# An antibody Fv against a bacterial ArsR-family regulator

The starting design is an antibody Fv that straddles two neighbouring surfaces of a bacterial ArsR-family transcriptional regulator. Its heavy chain (HC) lies along the target's N-terminal helix, while its light chain (LC) mainly faces a patch of strand and loop. All structures and binding effects here come from computational prediction, with none measured at the bench.

Target sequence: MSIEEMELGADQAVSLLKAMANRHRLIILCCLQGGELSVGELNQKIGLSQSALSQHLALLRRDQLVKTRKEAQTVYYSLRSAEVEAIIATLHNLYCAS

Starting design: VH: DVKLVESGGGLVKPGGSLKLSCAASGFTFSEYYMSWVRQTPEKRLEWVAIIRYDSGATYYSDSVKGRFTISRDNAKNTLYLQMSSLKSEDTAMYYCTRVDEKGVYWYGLHYWGQGTSVTVSS VL: DIQMTQSPASLSASVGETVTITCRASGNINYRLAWYQQKQGKSPQLLVYNADELADGVPSRFSGSGSGTQYSLKINSLQPEDFGSYYCQHANLFPWTFGGGTKLEIK

Predicted structure:
């Protein structure tokens, strides 16, 4: 990888890291590693108000880290980013390995 | 109301030089990456070059690296492509494009100018 | 470098038919795929970005799908204004590359 590629990629990498740099958004992303979850399923796993969870999900969607699928009245969230999957796996190994 | 207008194309002999300009309006030019894309007579689309909003980073396709220079003047809302050592393979319609981002990724070339034609022929 | 293989190169269909154009990448492009429409004598116009998001103002009869290395553009209920050329493009790692194009002709 050339220095020019590294320079152009730096803005995107920093934006990605900033989008992940929140404890609740990290936990949401971790929950989604196993597959899609509905807002209700996420809310059961995460101790946030429904409005706070929705705000974090909206930020993750805006930043293209997650995607949605509608089925009837239910919205499911899943990961959209291989970069996020790699970072979350690394963080899990560093901080959560037993 | 985004508008991109290319100019500076023409007929030039192999080995010659040409400078293309792209006048931008309808958006804050200094906030966007800008790019050049060309379309050959065979209708193939080829990405040419990209420049960061502060001119601090550039990248070129291998086919033009060392011969073309992308630059911008944010005070004049203008993108440039200086072409040197032109070859017949550089014959194309040259489009100015705005690189749009969604979230943390580049997502596509949302706005294109009408193009300026470059013909390299002896 | 990622090569984009687009098929078919040309396609004839009648108004009201549904058509599908495919694009295969030589490596994973992580949904970083755009589709463009180019009408005769005009510059390309963005139709789809991030594989499955419609650009503003694009009719809902257009849809994109895919993941990894395999992507598709579907046009439901083809209209006379849909004829022209279609191109895919990956926006993953540099260099960005385009598919060879598909010329869509209305019977």
């Amino acid at each position: 990888m050339s220095i020019e590629e590294m320079e152009l990629g730096a803005d995107q990498a920093v934006s990605l890291l900033k989008a992940m740099a929140n404890r609740h958004r990290l936990i949401i992303l971790c929950c989604l590693q196993g597959g899609e979850l509905s807002v209700g399923e996420l809310n059961q796993k995460i101790g946030l108000s429904q409005s706070a969870l929705s705000q974090h999900l909206a930020l993750l969607r805006r930043d293209q880290l997650v995607k949605t699928r509608k089925e009837a009245q239910t919205v499911y969230y899943s990961l959209r980013s291989a970069e996020v999957e790699a970072i979350i796996a690394t963080l899990h190994n560093l901080y959560c390995a037993s | 109301d985004v508008k991109l207008v290319e100019s500076g194309g023409g007929l030039v002999k192999p080995g010659g030089s040409l400078k293309l300009s792209c006048a931008a309006s309808g958006f804050t030019f200094s906030e966007y990456y800008m790019s050049w894309v060309r379309q050959t007579p065979e209708k193939r689309l080829e990405w040419v070059a990209i420049i960061r909003y502060d001119s601090g980073a550039t990248y070129y396709s291998d086919s033009v690296k060392g011969r073309f220079t992308i630059s911008r003047d944010n005070a004049k809302n203008t993108l440039y492509l200086q072409m040197s050592s032109l070859k017949s393979e550089d014959t194309a319609m040259y489009y100015c494009t705005r690189v749009d981002e969604k979230g943390v990724y580049w997502y596509g070339l949302h706005y294109w100018g009408q193009g300026t034609s470059v013909t390299v022929s002896s | 470098d990622i090569q984009m293989t687009q098929s078919p190169a040309s396609l004839s269909a009648s108004v009201g038919e549904t058509v599908t154009i495919t694009c295969r990448a030589s490596g994973n492009i992580n949904y970083r795929l755009a589709w463009y429409q180019q009408k005769q004598g005009k510059s390309p116009q963005l139709l789809v970005y991030n594989a499955d998001e419609l650009a503003d103002g694009v009719p809902s009869r257009f849809s994109g799908s895919g993941s990894g290395t395999q992507y598709s553009l579907k046009i439901n209920s083809l209209q006379p204004e849909d004829f022209g050329s279609y191109y895919c493009q990956h926006a993953n790692l540099f260099p960005w590359t385009f598919g060879g194009g598909t010329k869509l002709e209305i019977k």

Numbering is sequential along each chain, and residues without an HC or LC label belong to the target. HC Tyr33, HC Ala57, HC Tyr59, HC Trp106 and LC Phe94 surround Leu8, while HC Arg52 pairs with Glu7. In CDR-H3, HC Val104 nestles against Ser15, Leu16 and Asp63, and HC Tyr105 reaches Gln64, Leu65 and Ser81. LC Tyr31, LC Asp52 and LC Glu53 gather around Arg80. Each design is compared with its parent, the best design so far.

## HC p.Glu101Lys

HC Glu101, in CDR-H3, makes no steady contact with the target. With lysine there, the design is predicted to bind better and becomes the parent. The lysine hydrogen-bonds to Ser15, although HC Lys102 stops resting on Gln64. Reversing the charge probably also suits a helix rich in acidic residues.

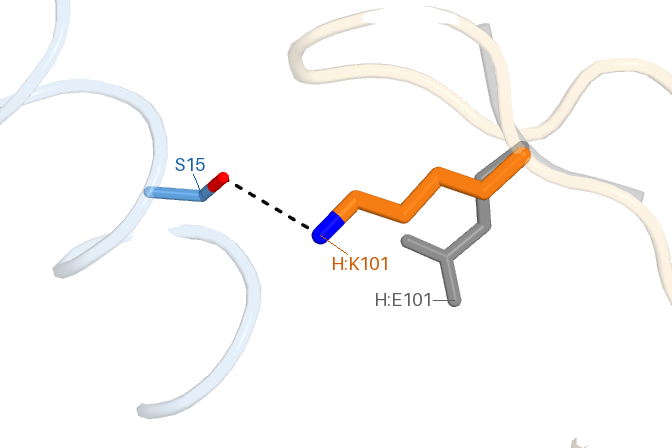
HC p.Glu101Lys, with the old side chain in gray, the new one in orange and target Ser15 in blue. Here and below, any dashes link polar atoms that lie close in one sampled model; a bond that most other predictions lack is treated as absent in the text.

## LC p.Tyr31Trp

In CDR-L1, LC Tyr31 lies against Arg80. The tryptophan version is predicted to bind far better and is carried forward. It keeps that contact, and its larger ring may offer the arginine a better stacking surface. Elsewhere, HC Tyr105 gains a hydrogen bond to Glu83 and the HC Lys102 backbone bonds to Gln64, while LC Glu53 releases Arg80.

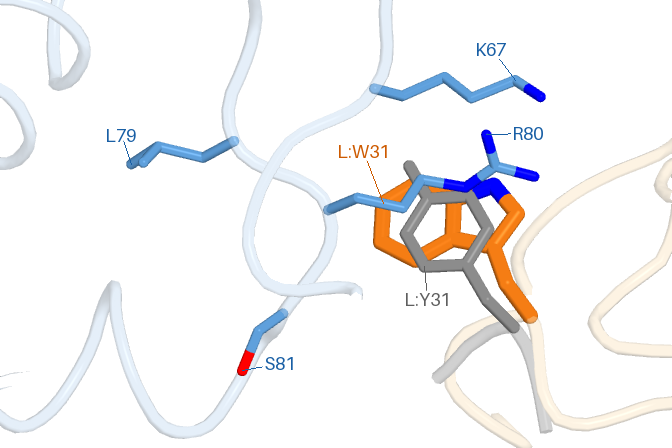
LC p.Tyr31Trp beside target Lys67, Leu79, Arg80 and Ser81.

## HC p.Trp106Tyr, LC p.Trp31Tyr and LC p.Glu53Asp

In the parent, HC Trp106 grazes Gln12, LC Trp31 rests on Arg80, and LC Glu53 in CDR-L2 pairs with Arg61 and Lys67. Changing all three gives a design predicted to bind far worse. HC Tyr106 meets Gln12 and hydrogen-bonds to Asp11, and LC Asp53 pairs with Arg80, but LC Tyr31 hardly reaches that arginine. Undoing the earlier tryptophan gain is a likely cost, though the other substitutions may contribute.

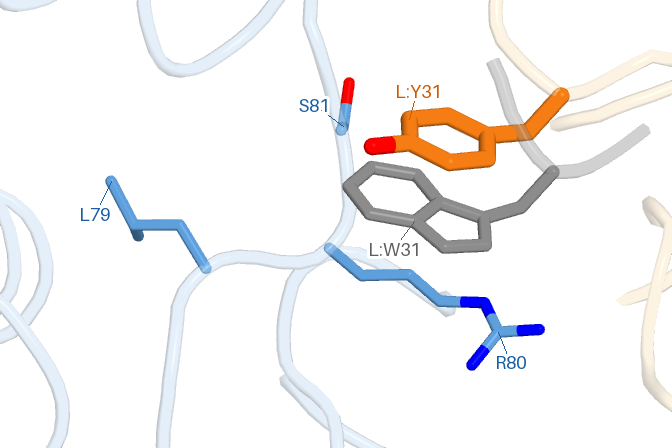
LC p.Trp31Tyr with target Leu79, Arg80 and Ser81.

## HC p.Gly56Ser, HC p.Lys102Arg and HC p.Tyr105Phe

HC Gly56 in CDR-H2 skims Glu4 and Glu7, HC Lys102 holds Gln64, and HC Tyr105 hydrogen-bonds to Ser81 and Glu83. This combination is predicted to bind much worse. HC Ser56 only brushes Glu7, and HC Arg102 touches Gln64 without the backbone bond. HC Phe105 stays against Gln64 and Ser81 but loses the hydrogen bonds, making the missing hydroxyl a plausible, unproven cause.

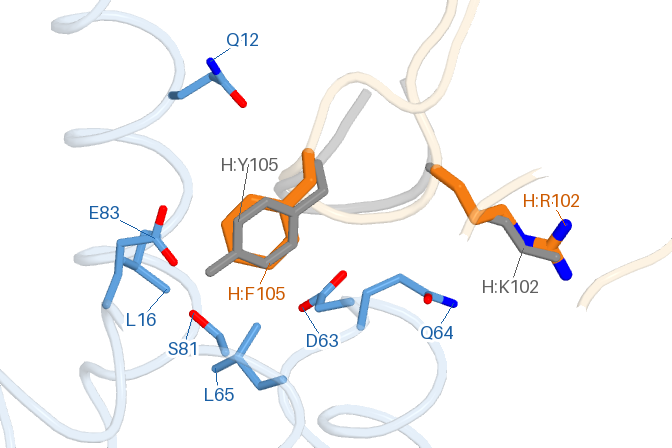
HC p.Tyr105Phe and HC p.Lys102Arg among target residues including Gln64, Ser81 and Glu83.

## HC p.Ile50Ser

HC Ile50, in CDR-H2, makes only glancing contact with Leu8. With serine, the Fv is predicted to bind far worse. No reliable pose emerges, so there are no new contacts to interpret. The isoleucine may support the side chains surrounding Leu8.

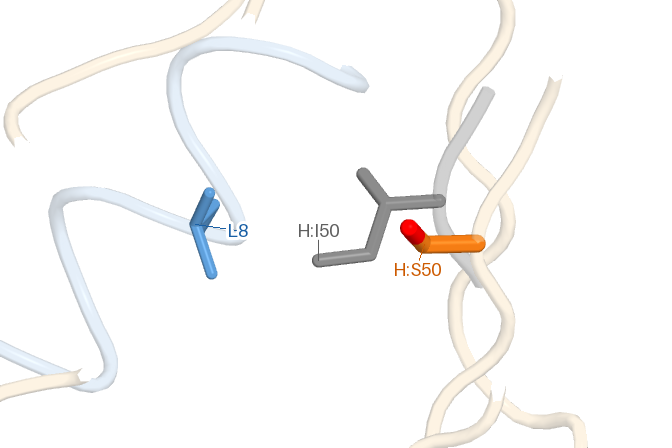
HC p.Ile50Ser near target Leu8.

## HC p.Tyr53Trp, HC p.Gly56Leu and LC p.Tyr49His

In CDR-H2, HC Tyr53 has no steady target contact and HC Gly56 skims Glu4 and Glu7; framework LC Tyr49 grazes Gln64. The design is predicted to bind better, and all three substitutions pass into the parent. The new side chains remain just as peripheral, but Gln12 gains hydrogen bonds with HC Lys101 and the HC Val104 backbone, plus packing from HC Trp106. The benefit may be indirect and cannot be assigned to any one substitution.

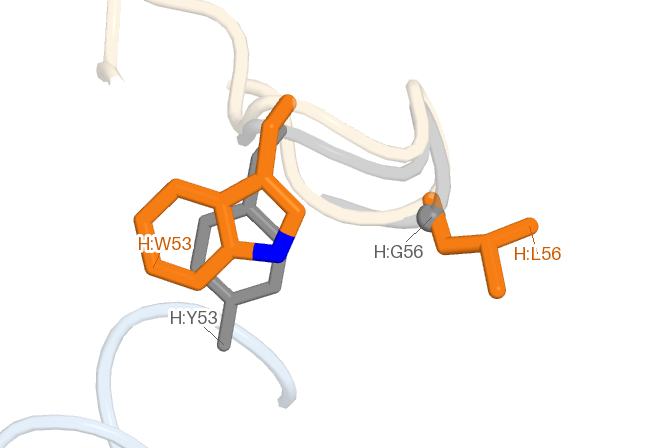
HC p.Gly56Leu and HC p.Tyr53Trp, with no target residue close enough to draw.

## LC p.Asp52Ala

LC Asp52, in CDR-L2, forms salt bridges with Lys67 and Arg80. Trimmed to alanine, it yields a design predicted to bind far worse. The alanine makes no steady contact, and HC Tyr105 loses Glu83. The carboxylate probably anchors this loop to the basic patch.

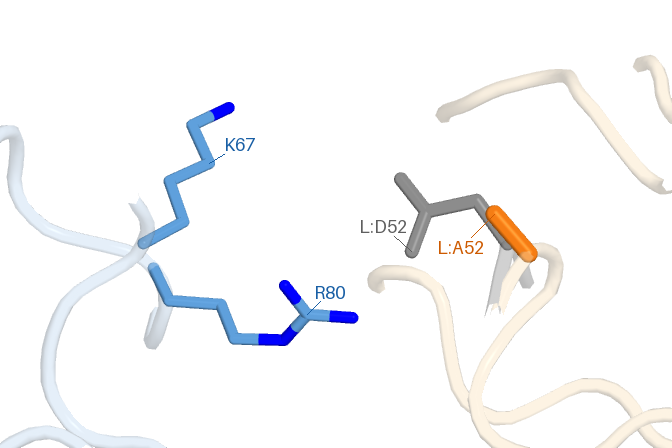
LC p.Asp52Ala with target Lys67 and Arg80.

## LC p.Phe94Tyr

This substitution adds a hydroxyl to LC Phe94, the CDR-L3 residue against Leu8. The design is predicted to bind much worse. The ring still meets Leu8, and HC Lys101 loses its bond to Gln12. These contacts hardly explain so large an effect; perhaps the hydroxyl is poorly accommodated in a hydrophobic corner.

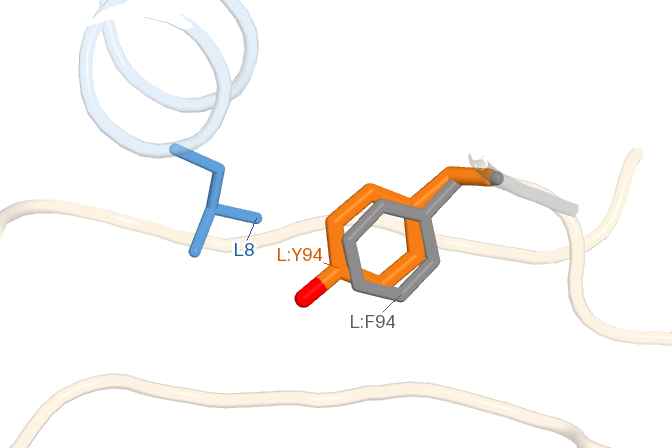
LC p.Phe94Tyr beside target Leu8.

## HC p.Tyr105Arg

HC Tyr105 fits against Gln64 and Leu65 while hydrogen-bonding to Ser81 and Glu83. The arginine design is predicted to bind far worse. The new side chain keeps Gln64 and bonds to the Arg80 backbone, but brings its positive charge close to that residue's own. Repulsion and the lost tyrosine contacts probably both matter.

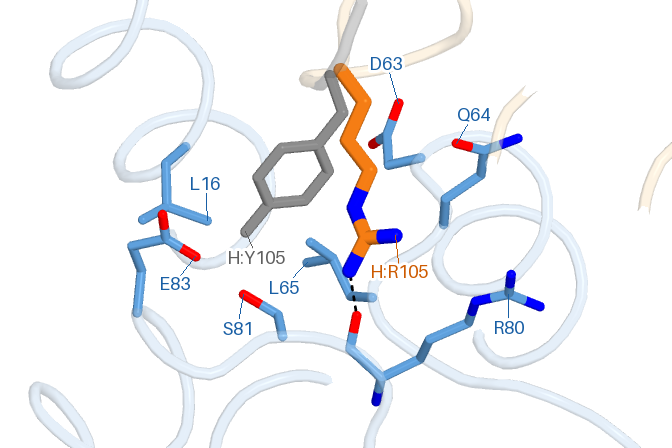
HC p.Tyr105Arg among target residues including Gln64, Arg80, Ser81 and Glu83.

## HC p.Tyr105Gly, LC p.Arg32Gln and LC p.Asp52Glu

HC Tyr105 spans Gln64, Leu65, Ser81 and Glu83, LC Arg32 bonds to the Arg80 backbone, and LC Asp52 bridges Lys67 and Arg80. With all three replaced, the Fv is predicted to bind far worse. None of the new residues holds a steady contact. Their effects cannot be separated, but glutamate's failure to keep the salt bridges suggests that geometry matters alongside charge.

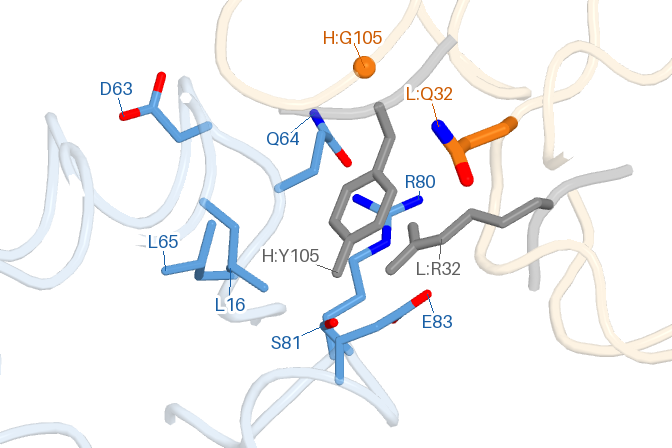
HC p.Tyr105Gly and LC p.Arg32Gln with target residues including Gln64, Arg80 and Glu83.

## LC p.Ala51Tyr

LC Ala51, in CDR-L2, just reaches Arg80. Tyrosine here gives a design predicted to bind much worse. The ring does settle against Arg80, but CDR-H3 loses backbone bonds to Gln64 and Gln12, along with HC Val104's contact with Leu65. The added bulk may shift how the Fv sits.

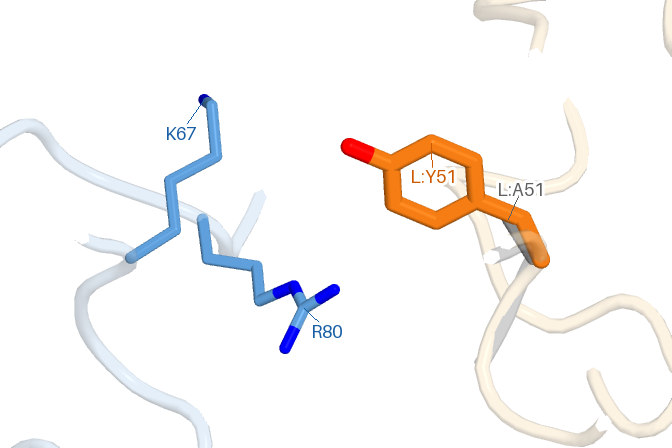
LC p.Ala51Tyr near target Lys67 and Arg80.

## HC p.Leu56Gly, LC p.Trp31Tyr and LC p.Glu53Asp

HC Leu56 brushes Glu4 and Glu7, LC Trp31 lies on Arg80, and LC Glu53 pairs with Lys67. This design is predicted to bind far worse than the parent. HC Gly56 stays marginal, LC Tyr31 touches Lys67 and Arg80, and LC Asp53 finds no steady partner. The result again fits a preference for tryptophan, without isolating it.

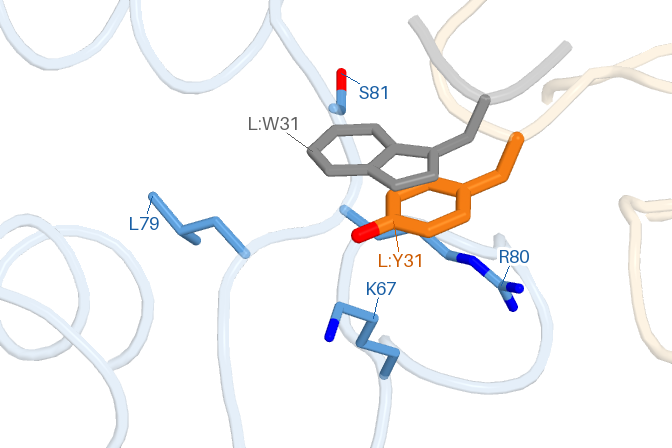
LC p.Trp31Tyr beside target Lys67, Leu79, Arg80 and Ser81.

## LC p.Ala51Ile

Here a branched side chain replaces LC Ala51, at the edge of Arg80. The design is predicted to bind far worse. Isoleucine makes no steady target contact, and CDR-H3 gives up contacts with Gln12, Gln64 and Leu65. Taken with the tyrosine result, this suggests the position needs to stay small.

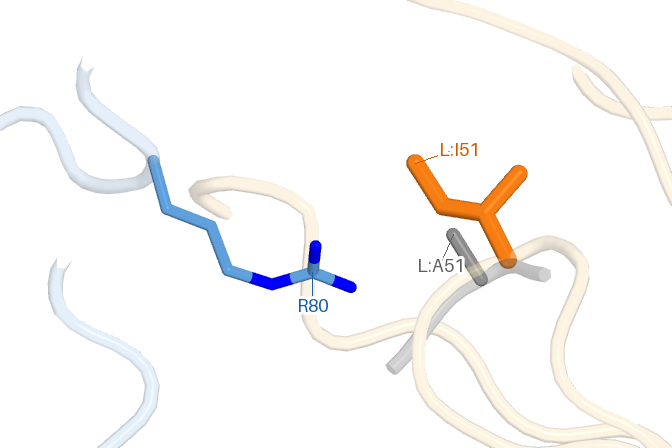
LC p.Ala51Ile with target Arg80.

## HC p.Thr58Asn

HC Thr58, in CDR-H2, shares a backbone-to-backbone hydrogen bond with Glu4. The asparagine design is predicted to bind about as well, and the parent is retained. The bond persists, with some added packing on Glu4. A main-chain interaction plausibly cares little which of these side chains is present.

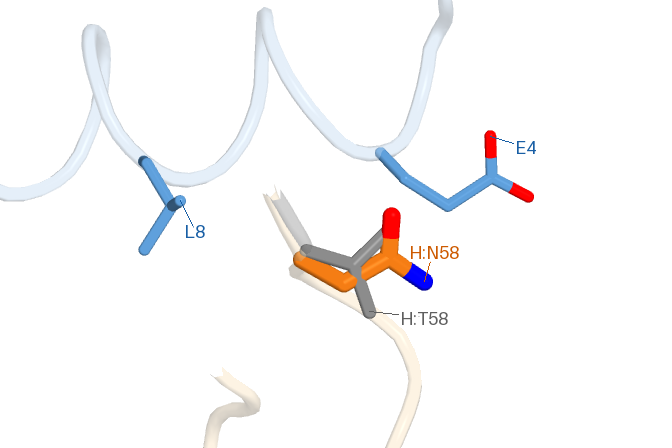
HC p.Thr58Asn near target Glu4 and Leu8.

## HC p.Leu56Phe, HC p.Ala57Leu and HC p.Tyr59His

Along the helix, HC Leu56 skims Glu4 and Glu7, HC Ala57 sits against Glu7 and Leu8, and HC Tyr59 covers Glu5 and Leu8. Together, the replacements are predicted to bind much worse. HC Phe56 meets Glu7, HC Leu57 extends to Asp11, and HC His59 keeps the tyrosine's partners. However, HC Tyr33 loses Leu8 and HC Arg52 loses its Glu7 salt bridge, so extra bulk may be displacing more useful interactions.

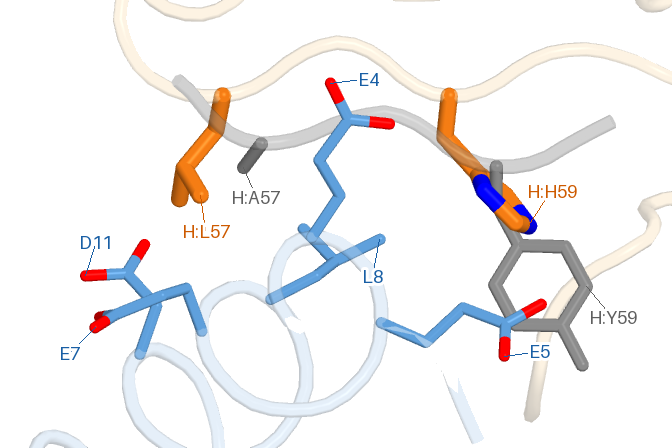
HC p.Ala57Leu and HC p.Tyr59His with target Glu4, Glu5, Glu7, Leu8 and Asp11.

## HC p.Arg52Tyr

From CDR-H2, HC Arg52 forms salt bridges with Glu7 and Asp11. With tyrosine in its place, the Fv is predicted to bind far worse. The tyrosine touches and hydrogen-bonds to Asp11, which also pairs with HC Lys101, but HC Thr58 lets go of Glu4. A neutral ring seems a poor stand-in for a cation between these acids.

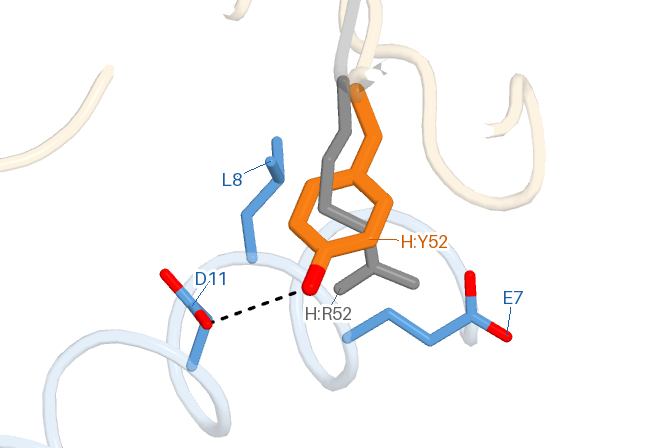
HC p.Arg52Tyr beside target Glu7, Leu8 and Asp11.

## HC p.Tyr59Trp

This substitution enlarges HC Tyr59, which lies across Glu5 and Leu8. The design is predicted to bind worse. Tryptophan keeps Glu5 but loses Leu8, and CDR-H3 loosens from Gln12. The bigger ring probably fits less well around the leucine.

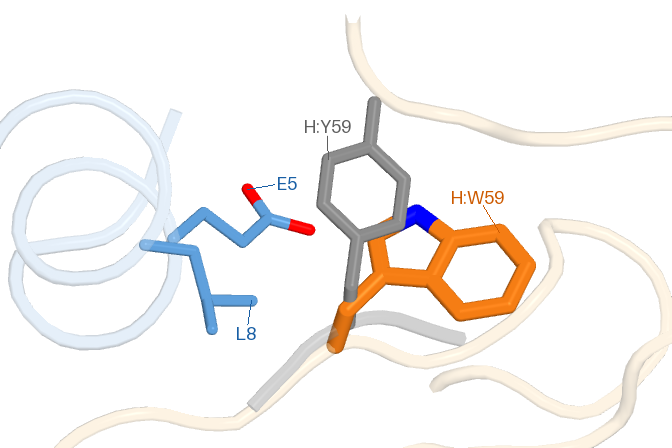
HC p.Tyr59Trp with target Glu5 and Leu8.

## HC p.Tyr33Arg

HC Tyr33, in CDR-H1, presses against Leu8 and hydrogen-bonds to Asp11. The arginine version is predicted to bind far worse. Its pose is too uncertain to read contacts from. Presumably, positive charge near the acidic helix cannot make up for the missing aromatic wall beside Leu8.

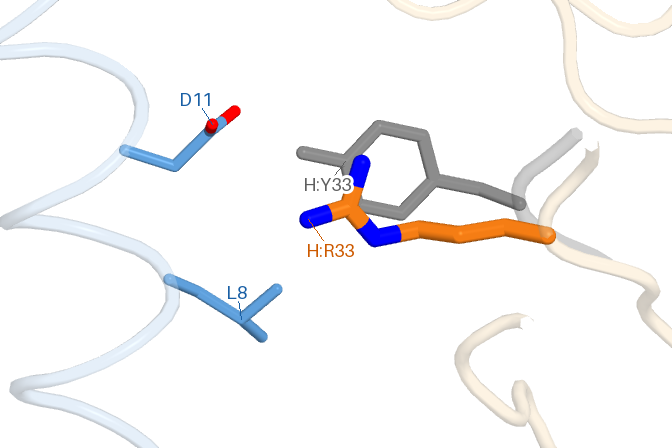
HC p.Tyr33Arg near target Leu8 and Asp11.

## The resulting design

The best design carries HC p.Glu101Lys, HC p.Tyr53Trp, HC p.Gly56Leu, LC p.Tyr31Trp and LC p.Tyr49His. It is predicted to bind far better than the start, with a confidently modelled interface.

Final sequence: VH: DVKLVESGGGLVKPGGSLKLSCAASGFTFSEYYMSWVRQTPEKRLEWVAIIRWDSLATYYSDSVKGRFTISRDNAKNTLYLQMSSLKSEDTAMYYCTRVDKKGVYWYGLHYWGQGTSVTVSS VL: DIQMTQSPASLSASVGETVTITCRASGNINWRLAWYQQKQGKSPQLLVHNADELADGVPSRFSGSGSGTQYSLKINSLQPEDFGSYYCQHANLFPWTFGGGTKLEIK

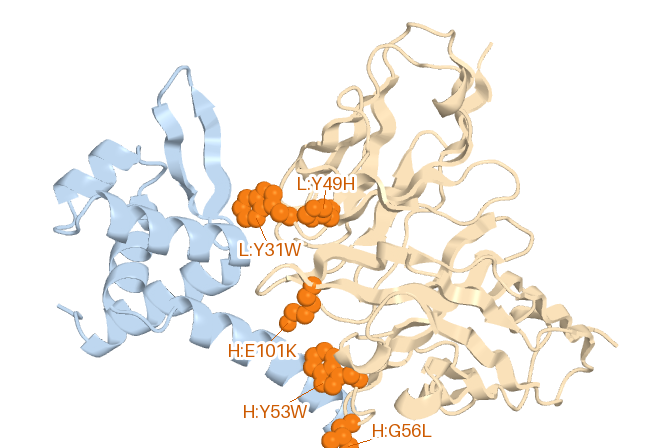
The final complex, with the target pale blue, the binder pale orange and side chains that differ from the start as orange spheres.

## What this target wants

On the N-terminal helix, the predictions favor hydrophobic packing around Leu8 from HC Tyr33, HC Tyr59 and LC Phe94, with HC Ile50 nearby and probably a small HC Ala57. They also favor positive charge at HC Arg52, between Glu7 and Asp11, and at HC Lys101, by Gln12.

In the middle, the favored designs keep HC Val104, which is never varied, against Leu16 and Asp63, and HC Tyr105 supplying both a ring and hydrogen bonds to Ser81 and Glu83. At the basic patch, the predictions favor a broad aromatic, LC Trp31, on Arg80 and a short acid, LC Asp52, bridging Lys67 and Arg80.

They disfavor bulk at LC position 51, a cation at HC position 105, a hydroxyl on the ring at LC position 94, and removal of the salt bridges at position 52 of either chain. New local contacts are a poor guide when they come at the expense of established ones elsewhere.